# Editing a minibinder against bacterial NIF3

The binder covers a surface of NGG1p interacting factor NIF3 formed by two helical stretches and nearby loops. Alanines and serines lie in the middle, with charged side chains around the rim. The 81-residue binder meets it with its third and fourth helices.

Target sequence: MFKIEFYVPEQNYEPVTQALFSAGAGKIGVYDQCAWRTAGIGQFRPLDGSVPYIGESGRLECFSEVKVEVVCSEEFLSKACAALISAHPYEVPAYFVTEMLDTKDFGLGK

Starting binder: MRAKLEGMSPEEQKAFLNELAKQAQAETDEAKKNDLLLTYFMAAYAVKQSPSLSRAEKKKILSKSKARVMRVLLGLSDDQN

Modelled complex:
Amino acid sequence: MFKIEFYVPEQNYEPVTQALFSAGAGKIGVYDQCAWRTAGIGQFRPLDGSVPYIGESGRLECFSEVKVEVVCSEEFLSKACAALISAHPYEVPAYFVTEMLDTKDFGLGK
Amino acid sequence: MRAKLEGMSPEEQKAFLNELAKQAQAETDEAKKNDLLLTYFMAAYAVKQSPSLSRAEKKKILSKSKARVMRVLLGLSDDQN
Repeated sequence: MFKIEFYVPEQNYEPVTQALFSAGAGKIGVYDQCAWRTAGIGQFRPLDGSVPYIGESGRLECFSEVKVEVVCSEEFLSKACAALISAHPYEVPAYFVTEMLDTKDFGLGK
Repeated sequence: MRAKLEGMSPEEQKAFLNELAKQAQAETDEAKKNDLLLTYFMAAYAVKQSPSLSRAEKKKILSKSKARVMRVLLGLSDDQN
């Protein structure tokens, strides 16, 4: 079982998570559309040669966003990541994939 | 999918993605809609990863169908509430 973590502007949370769910992510036993999100502040500084979505090259930008966590089985992992990258508003979204040990844990035993 | 797209011109790739997006929008069966969306996502990802397309070509191929798919996904979110 894997956990997909990514960061997205709040207005993009719903369509991006729906893309993940449509690709098979977010299923735990007999539950689907399983996700967790946390409001937070992201930051980055675009470097020379970038075409920034937000801010200016060379300037540190801080912005509100949502950190999203979605579980995904190995079977759907590649499809879910493709959906995430395709649906995300950023050209190069920040995301992480973590393998979780079995029988998690997320509590349903199925 | 990558091999299939490599056999297409950029214009053909754009048309293929637009057709997938239109089919997904029109589809009323949830399982079939999800299959079409998945096919779209895999094709769109393959375009984004192509080493032979420029950044401008990728944007031209993807922009119209992405806008349509975002509307489909937003409607699915609204309908499932």

Every structure here, and every gain, loss or tie, is a computed estimate rather than a measurement. Each mutant is built on and compared with the reference, the best design so far. Edits always refer to the binder.

## Y45I and K48F

On helix 3, Tyr45 rests on target Ala82 and Ile85, while Lys48 hydrogen-bonds to the Ile85 backbone. By the model's reckoning, this mutant binds far more weakly than the reference. It has no reliable placement. Phenylalanine cannot donate lysine's hydrogen bond, but either edit could be responsible.

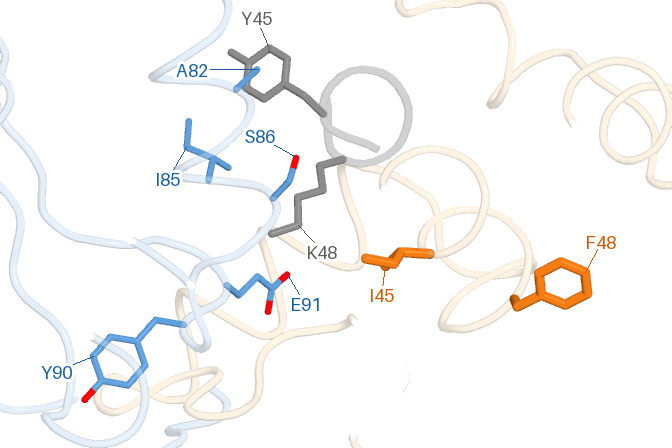
Y45I and K48F overlaid on the reference pose near Ala82 and Ile85, with old side chains gray, new ones orange and target residues blue. Here and below, any dashes link polar atoms that lie close in one sampled model; the text follows the consensus of the predictions, so the two can differ.

## R55I

Arg55, on helix 4, touches target Val51 and forms a salt bridge with Glu91. The computed verdict is strongly detrimental. The docking becomes uncertain, probably because isoleucine lacks the reach and charge to pair with glutamate.

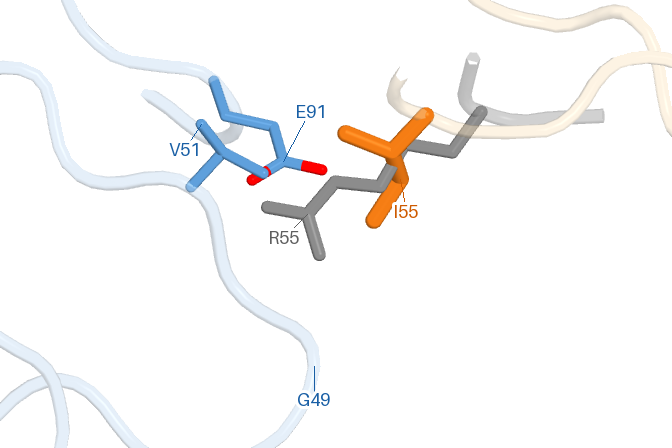
R55I near target Val51 and Glu91.

## F41Y and K66F

Phe41 covers target Ala19, Ala83 and Ser86; Lys66 touches Ala87 and hydrogen-bonds to the His88 backbone. With these edits, much predicted affinity is lost. No dependable complex emerges. Losing lysine's hydrogen bond could explain this, though the pair cannot separate the two effects.

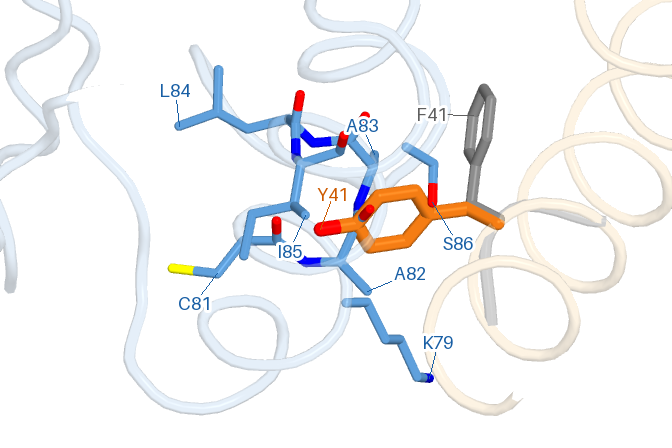
F41Y overlaid on the reference pose near target Ala82, Ala83 and Ser86.

## L74F

Leu74, on helix 4, only grazes target Glu14 and Pro15. The model makes this mutant a far weaker binder. Its position is unresolved; perhaps a rigid ring is too bulky for this edge.

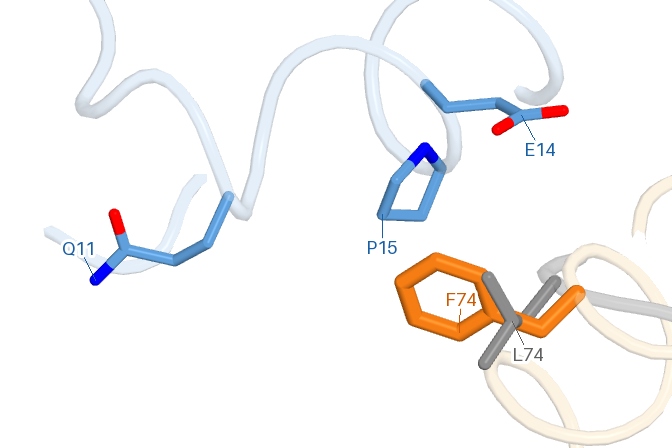
L74F near target Glu14 and Pro15.

## R55F and L73V

Arg55 pairs with target Glu91, and Leu73 lies against Pro15, Gln18 and Ala19. The pair is predicted to be highly detrimental. No clear binding mode remains. Removing the salt bridge may suffice, so valine's effect is unknown.

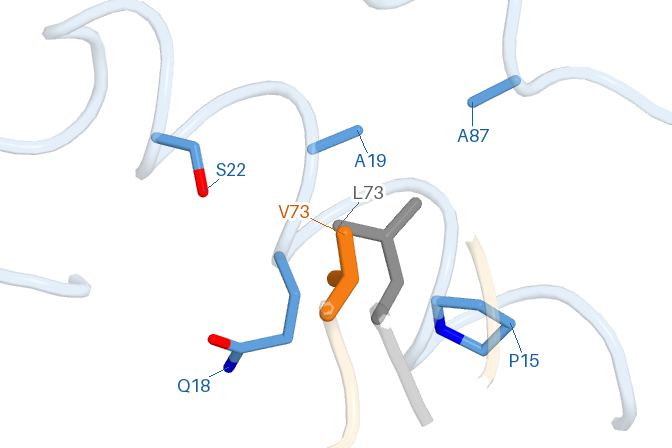
L73V near target Pro15, Gln18 and Ala19.

## K48W

Lys48 donates a hydrogen bond to the target's Ile85 backbone. As a result of K48W, modelled affinity drops sharply. The mutant cannot be placed reliably, suggesting that a bulky ring cannot replace a flexible, charged amine here.

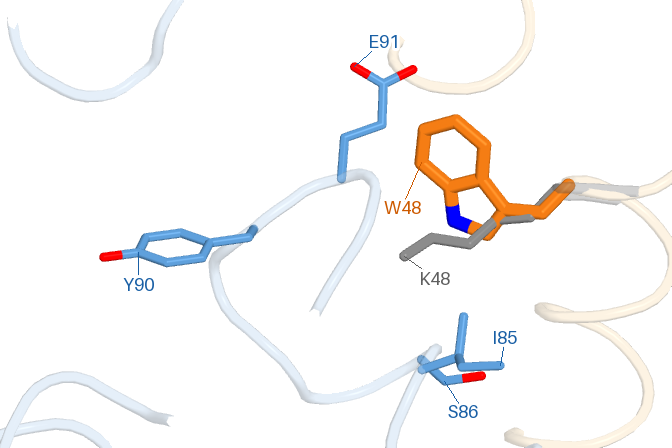
K48W overlaid on the reference pose near target Ile85 and Tyr90.

## N34S and L37Q

Asn34 hydrogen-bonds to target Ser22, which Leu37 just brushes. By the model's reckoning, binding is much weaker. The pose is uncertain. Serine may be too short, or glutamine may disturb the binder's own packing.

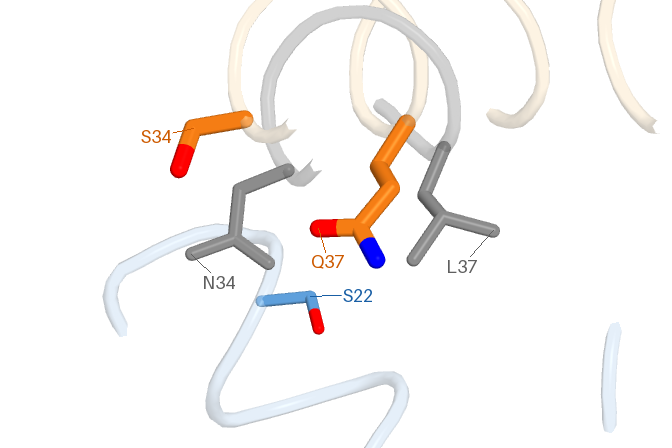
N34S and L37Q overlaid on the reference pose beside target Ser22.

## Q80S

Gln80, near the binder's C-terminus, hydrogen-bonds to target Gln33. The computed verdict is inconsequential, and the reference stays. Ser80 makes no lasting contact, while Arg55 gains a hydrogen bond to the target's Gly49 backbone. The exposed glutamine bond probably contributes little.

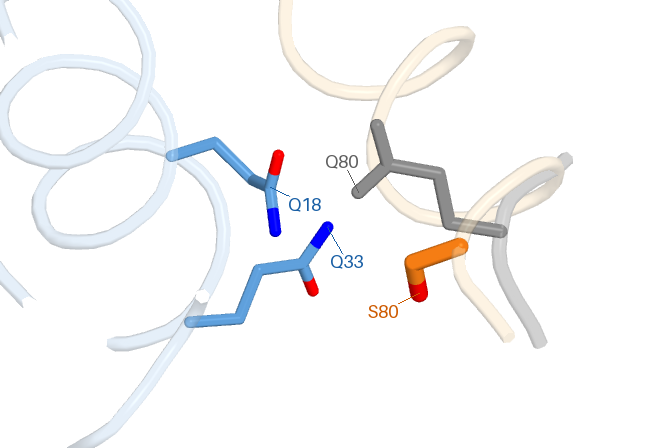
Q80S near target Gln18 and Gln33.

## L38I

Leu38, on helix 3, sits against target Ala23 and Lys79. With L38I, predicted affinity is gained, and this mutant becomes the reference. Isoleucine touches the same residues, so the contacts do not explain the gain; its branching may simply fit better.

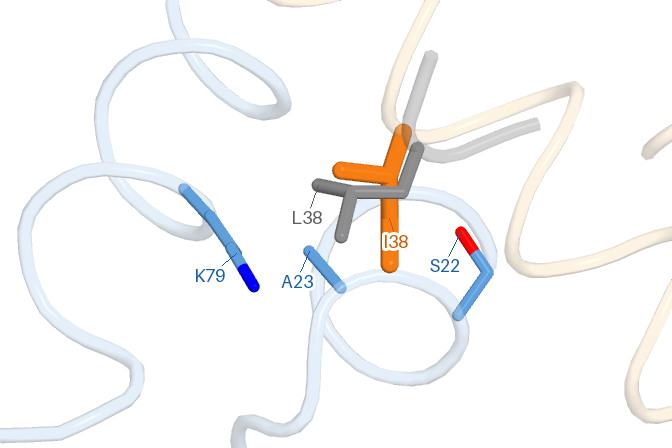
L38I near target Ala23 and Lys79.

## R55N and L73P

Arg55 bridges to target Glu91, while Leu73 covers Pro15, Gln18 and Ala19. The model reckons this mutant far weaker than the reference. It finds no trustworthy arrangement. Asparagine removes the charge and proline tends to break helices, so both are suspect.

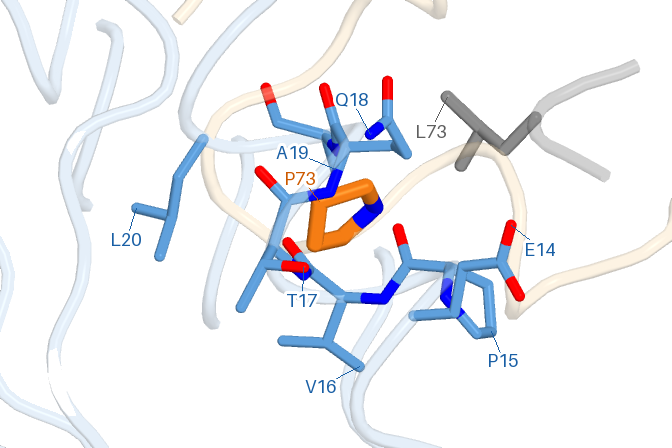
L73P overlaid on the reference pose near target Pro15, Gln18 and Ala19.

## K48V

Lys48 still reaches the target's Ile85 backbone. The edit is predicted to be severely detrimental, and the docking is unreliable. Since small and large hydrophobic replacements both fare badly, lysine's amine is probably what matters.

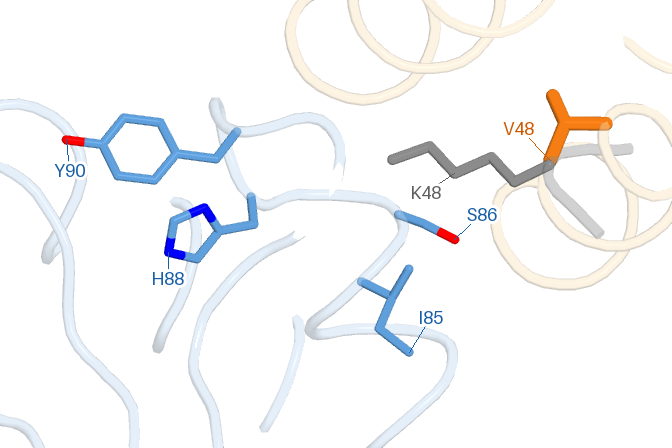
K48V overlaid on the reference pose near target Ile85 and His88.

## L74F on the L38I background

In this reference, Leu74 rests against target Glu14 and Pro15. As a result of L74F, much modelled affinity is lost. Phenylalanine keeps Pro15 but loses Glu14, again suggesting that a ring fits poorly.

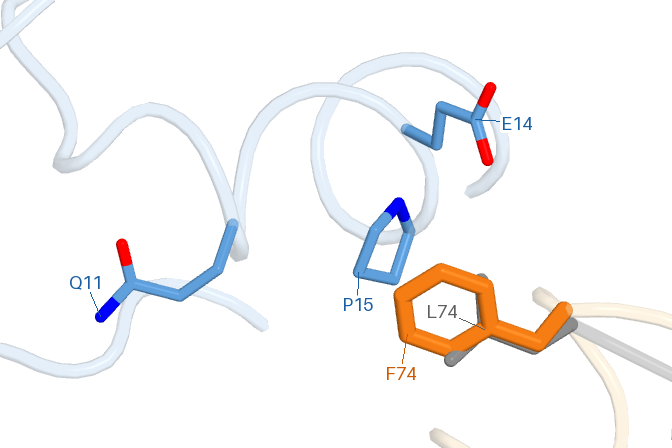
L74F beside target Glu14 and Pro15.

## Y45T

Tyr45 lies over target Ala82 and Ile85. By the model's reckoning, this mutant binds about as well as the reference, which stays. Threonine keeps both contacts and hydrogen-bonds to the Ala82 backbone. Binder Met42 and Lys48 gain contacts, while Phe41 loses target Ser86 and Leu73 loses Pro15. These shifts seem to cancel.

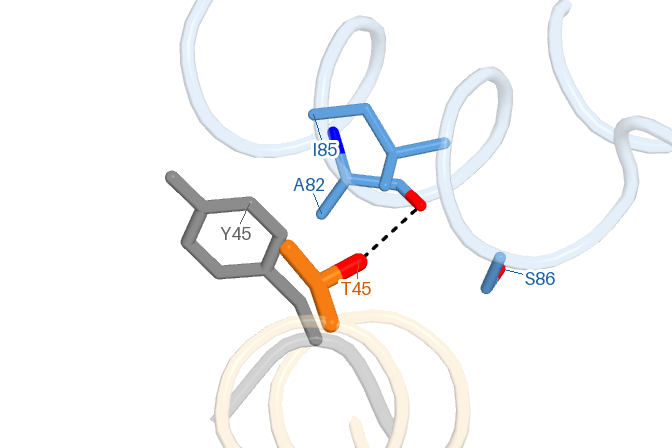
Y45T near target Ala82, Ile85 and Ser86.

## Y40W and L74V

Tyr40, on helix 3, has no persistent target contact; Leu74 touches target Glu14 and Pro15. The computed verdict is beneficial, and both edits enter the reference. Trp40 reaches target Ser86, and Val74 keeps only Pro15, although binder Asp78 now sits near the like-charged Glu14. The added ring contact or the smaller side chain could help, but neither is tested alone.

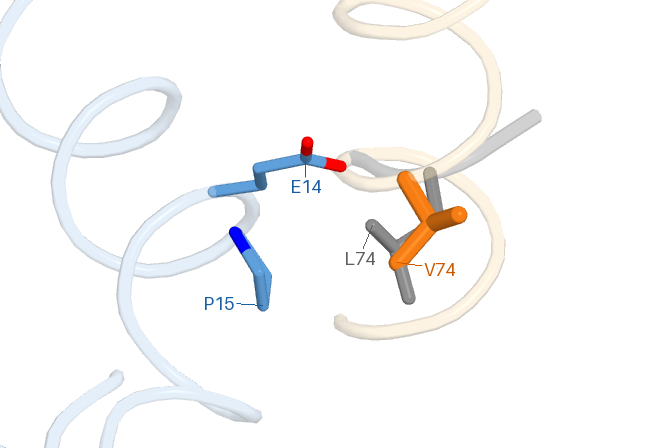
L74V near target Glu14 and Pro15.

## M42W and Y45K

Met42 touches target Lys79; Tyr45 covers Ala82 and Ile85, with a backbone hydrogen bond to Ser86. With these edits, predicted affinity falls steeply. Trp42 spreads over target Ser78, Lys79 and Ala82, and Lys45 keeps tyrosine's contacts. Binder Phe41 and Lys48 gain contacts, but Asn34 and Ile38 leave target Ser22, and Lys66 loses its bond to Ser86. Tryptophan may shift the helix, or the new lysine may be unfavorably buried.

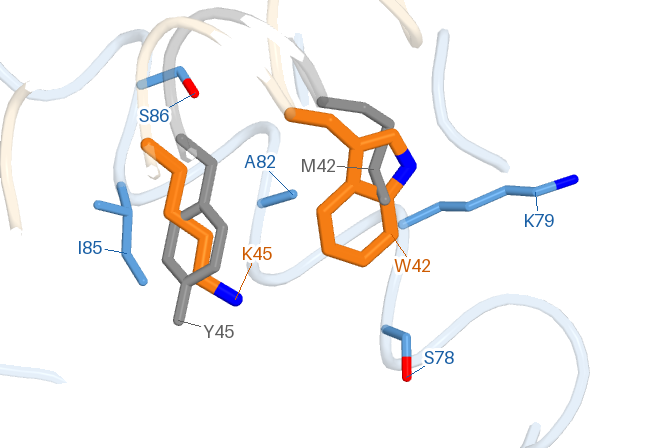
M42W and Y45K near target Lys79, Ala82 and Ile85.

## N34H and L73I

Asn34 rests on target Ser22, and Leu73 on Pro15, Gln18 and Ala19. The model rates this mutant a much weaker binder. His34 only skims Ser22, Ile73 keeps leucine's partners, and binder Asp78 moves away from target Glu14. These modest changes do not explain so large a loss.

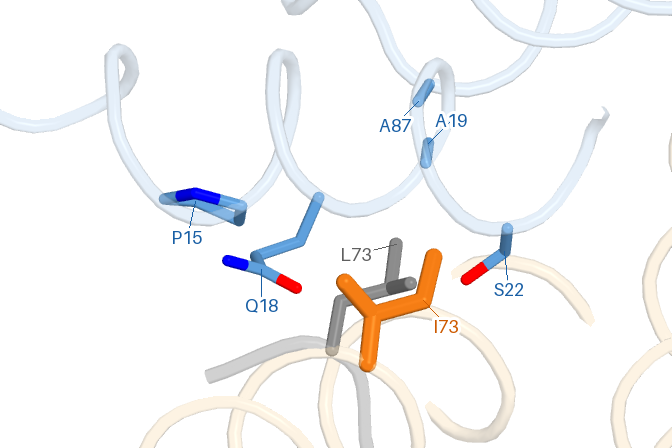
L73I near target Pro15, Gln18 and Ala19.

## F41Y

Phe41 covers target Ala19, Ala83 and Ser86, with a backbone hydrogen bond to Ser86. The edit is predicted to be beneficial and joins the reference. Tyrosine keeps those contacts, adds Ala23 and Ala82, and hydrogen-bonds to Ser22, which binder Ile38 no longer touches. The ring seems to suit the alanine floor while its hydroxyl finds a polar partner. This points to K66F in the earlier paired loss, though the background has changed.

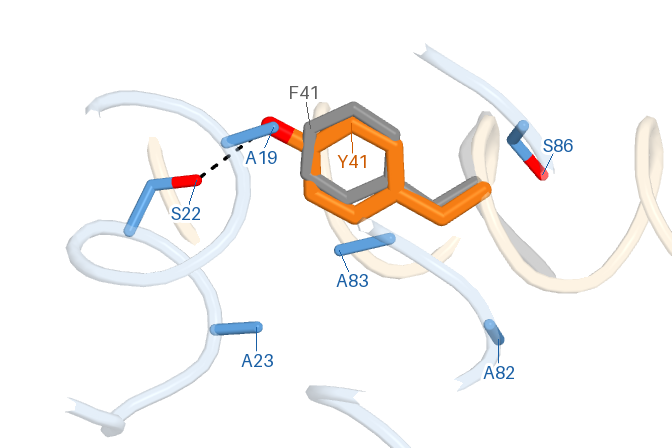
F41Y among target Ala19, Ser22, Ala23 and Ala83.

## K66Q

Lys66 touches target Ala87 and hydrogen-bonds to the backbones of Ser86 and His88. As a result of K66Q, modelled affinity drops heavily, leaving no reliable pose. Glutamine can donate hydrogen bonds, so lysine's reach or charge probably matters at the end of this target helix, where backbone carbonyls are exposed.

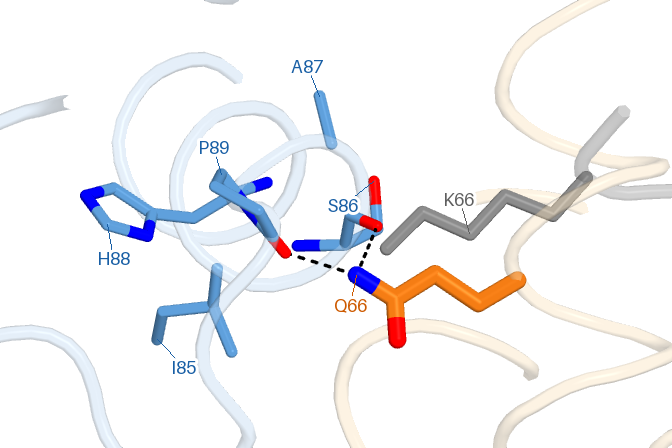
K66Q near target Ser86, Ala87 and His88.

## What this target wants

The best design carries L38I, Y40W, F41Y and L74V. It is predicted to bind far better than the start, with a confidently modelled interface.

Final binder: MRAKLEGMSPEEQKAFLNELAKQAQAETDEAKKNDLLITWYMAAYAVKQSPSLSRAEKKKILSKSKARVMRVLVGLSDDQN

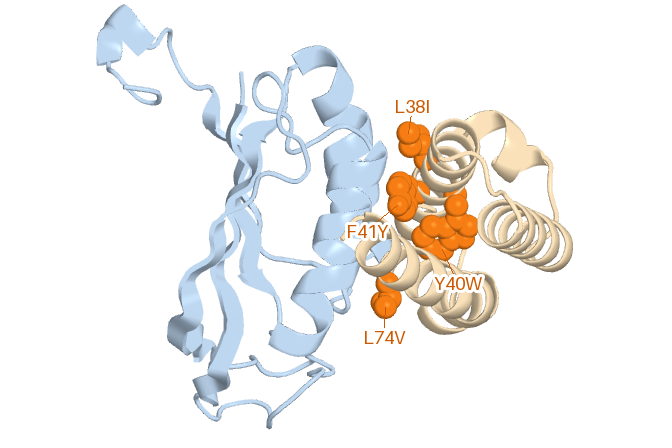
The final complex, with the target pale blue, the binder pale orange and side chains that differ from the start as orange spheres.

At the center, the predictions favor Tyr41 over the target's alanines, hydrogen-bonding to Ser22, with Ile38 against Ala23 and Lys79. Binder Met70 and Leu73 supply nonpolar cover around target Pro15. Leu73 and Asn34 are sensible to keep, though their replacements come only in pairs. Trp40 and Val74 are favored together.

Around that center, the predictions favor long, positive side chains: Lys48 and Lys66 for the target backbone from Ile85 to His88, and Arg55 for Glu91. Binder position 45 tolerates threonine, and position 80 serine. The models argue against neutral replacements at 48, 55 or 66, phenylalanine at 74, and the M42W and Y45K pair, whose added contacts bring no predicted benefit.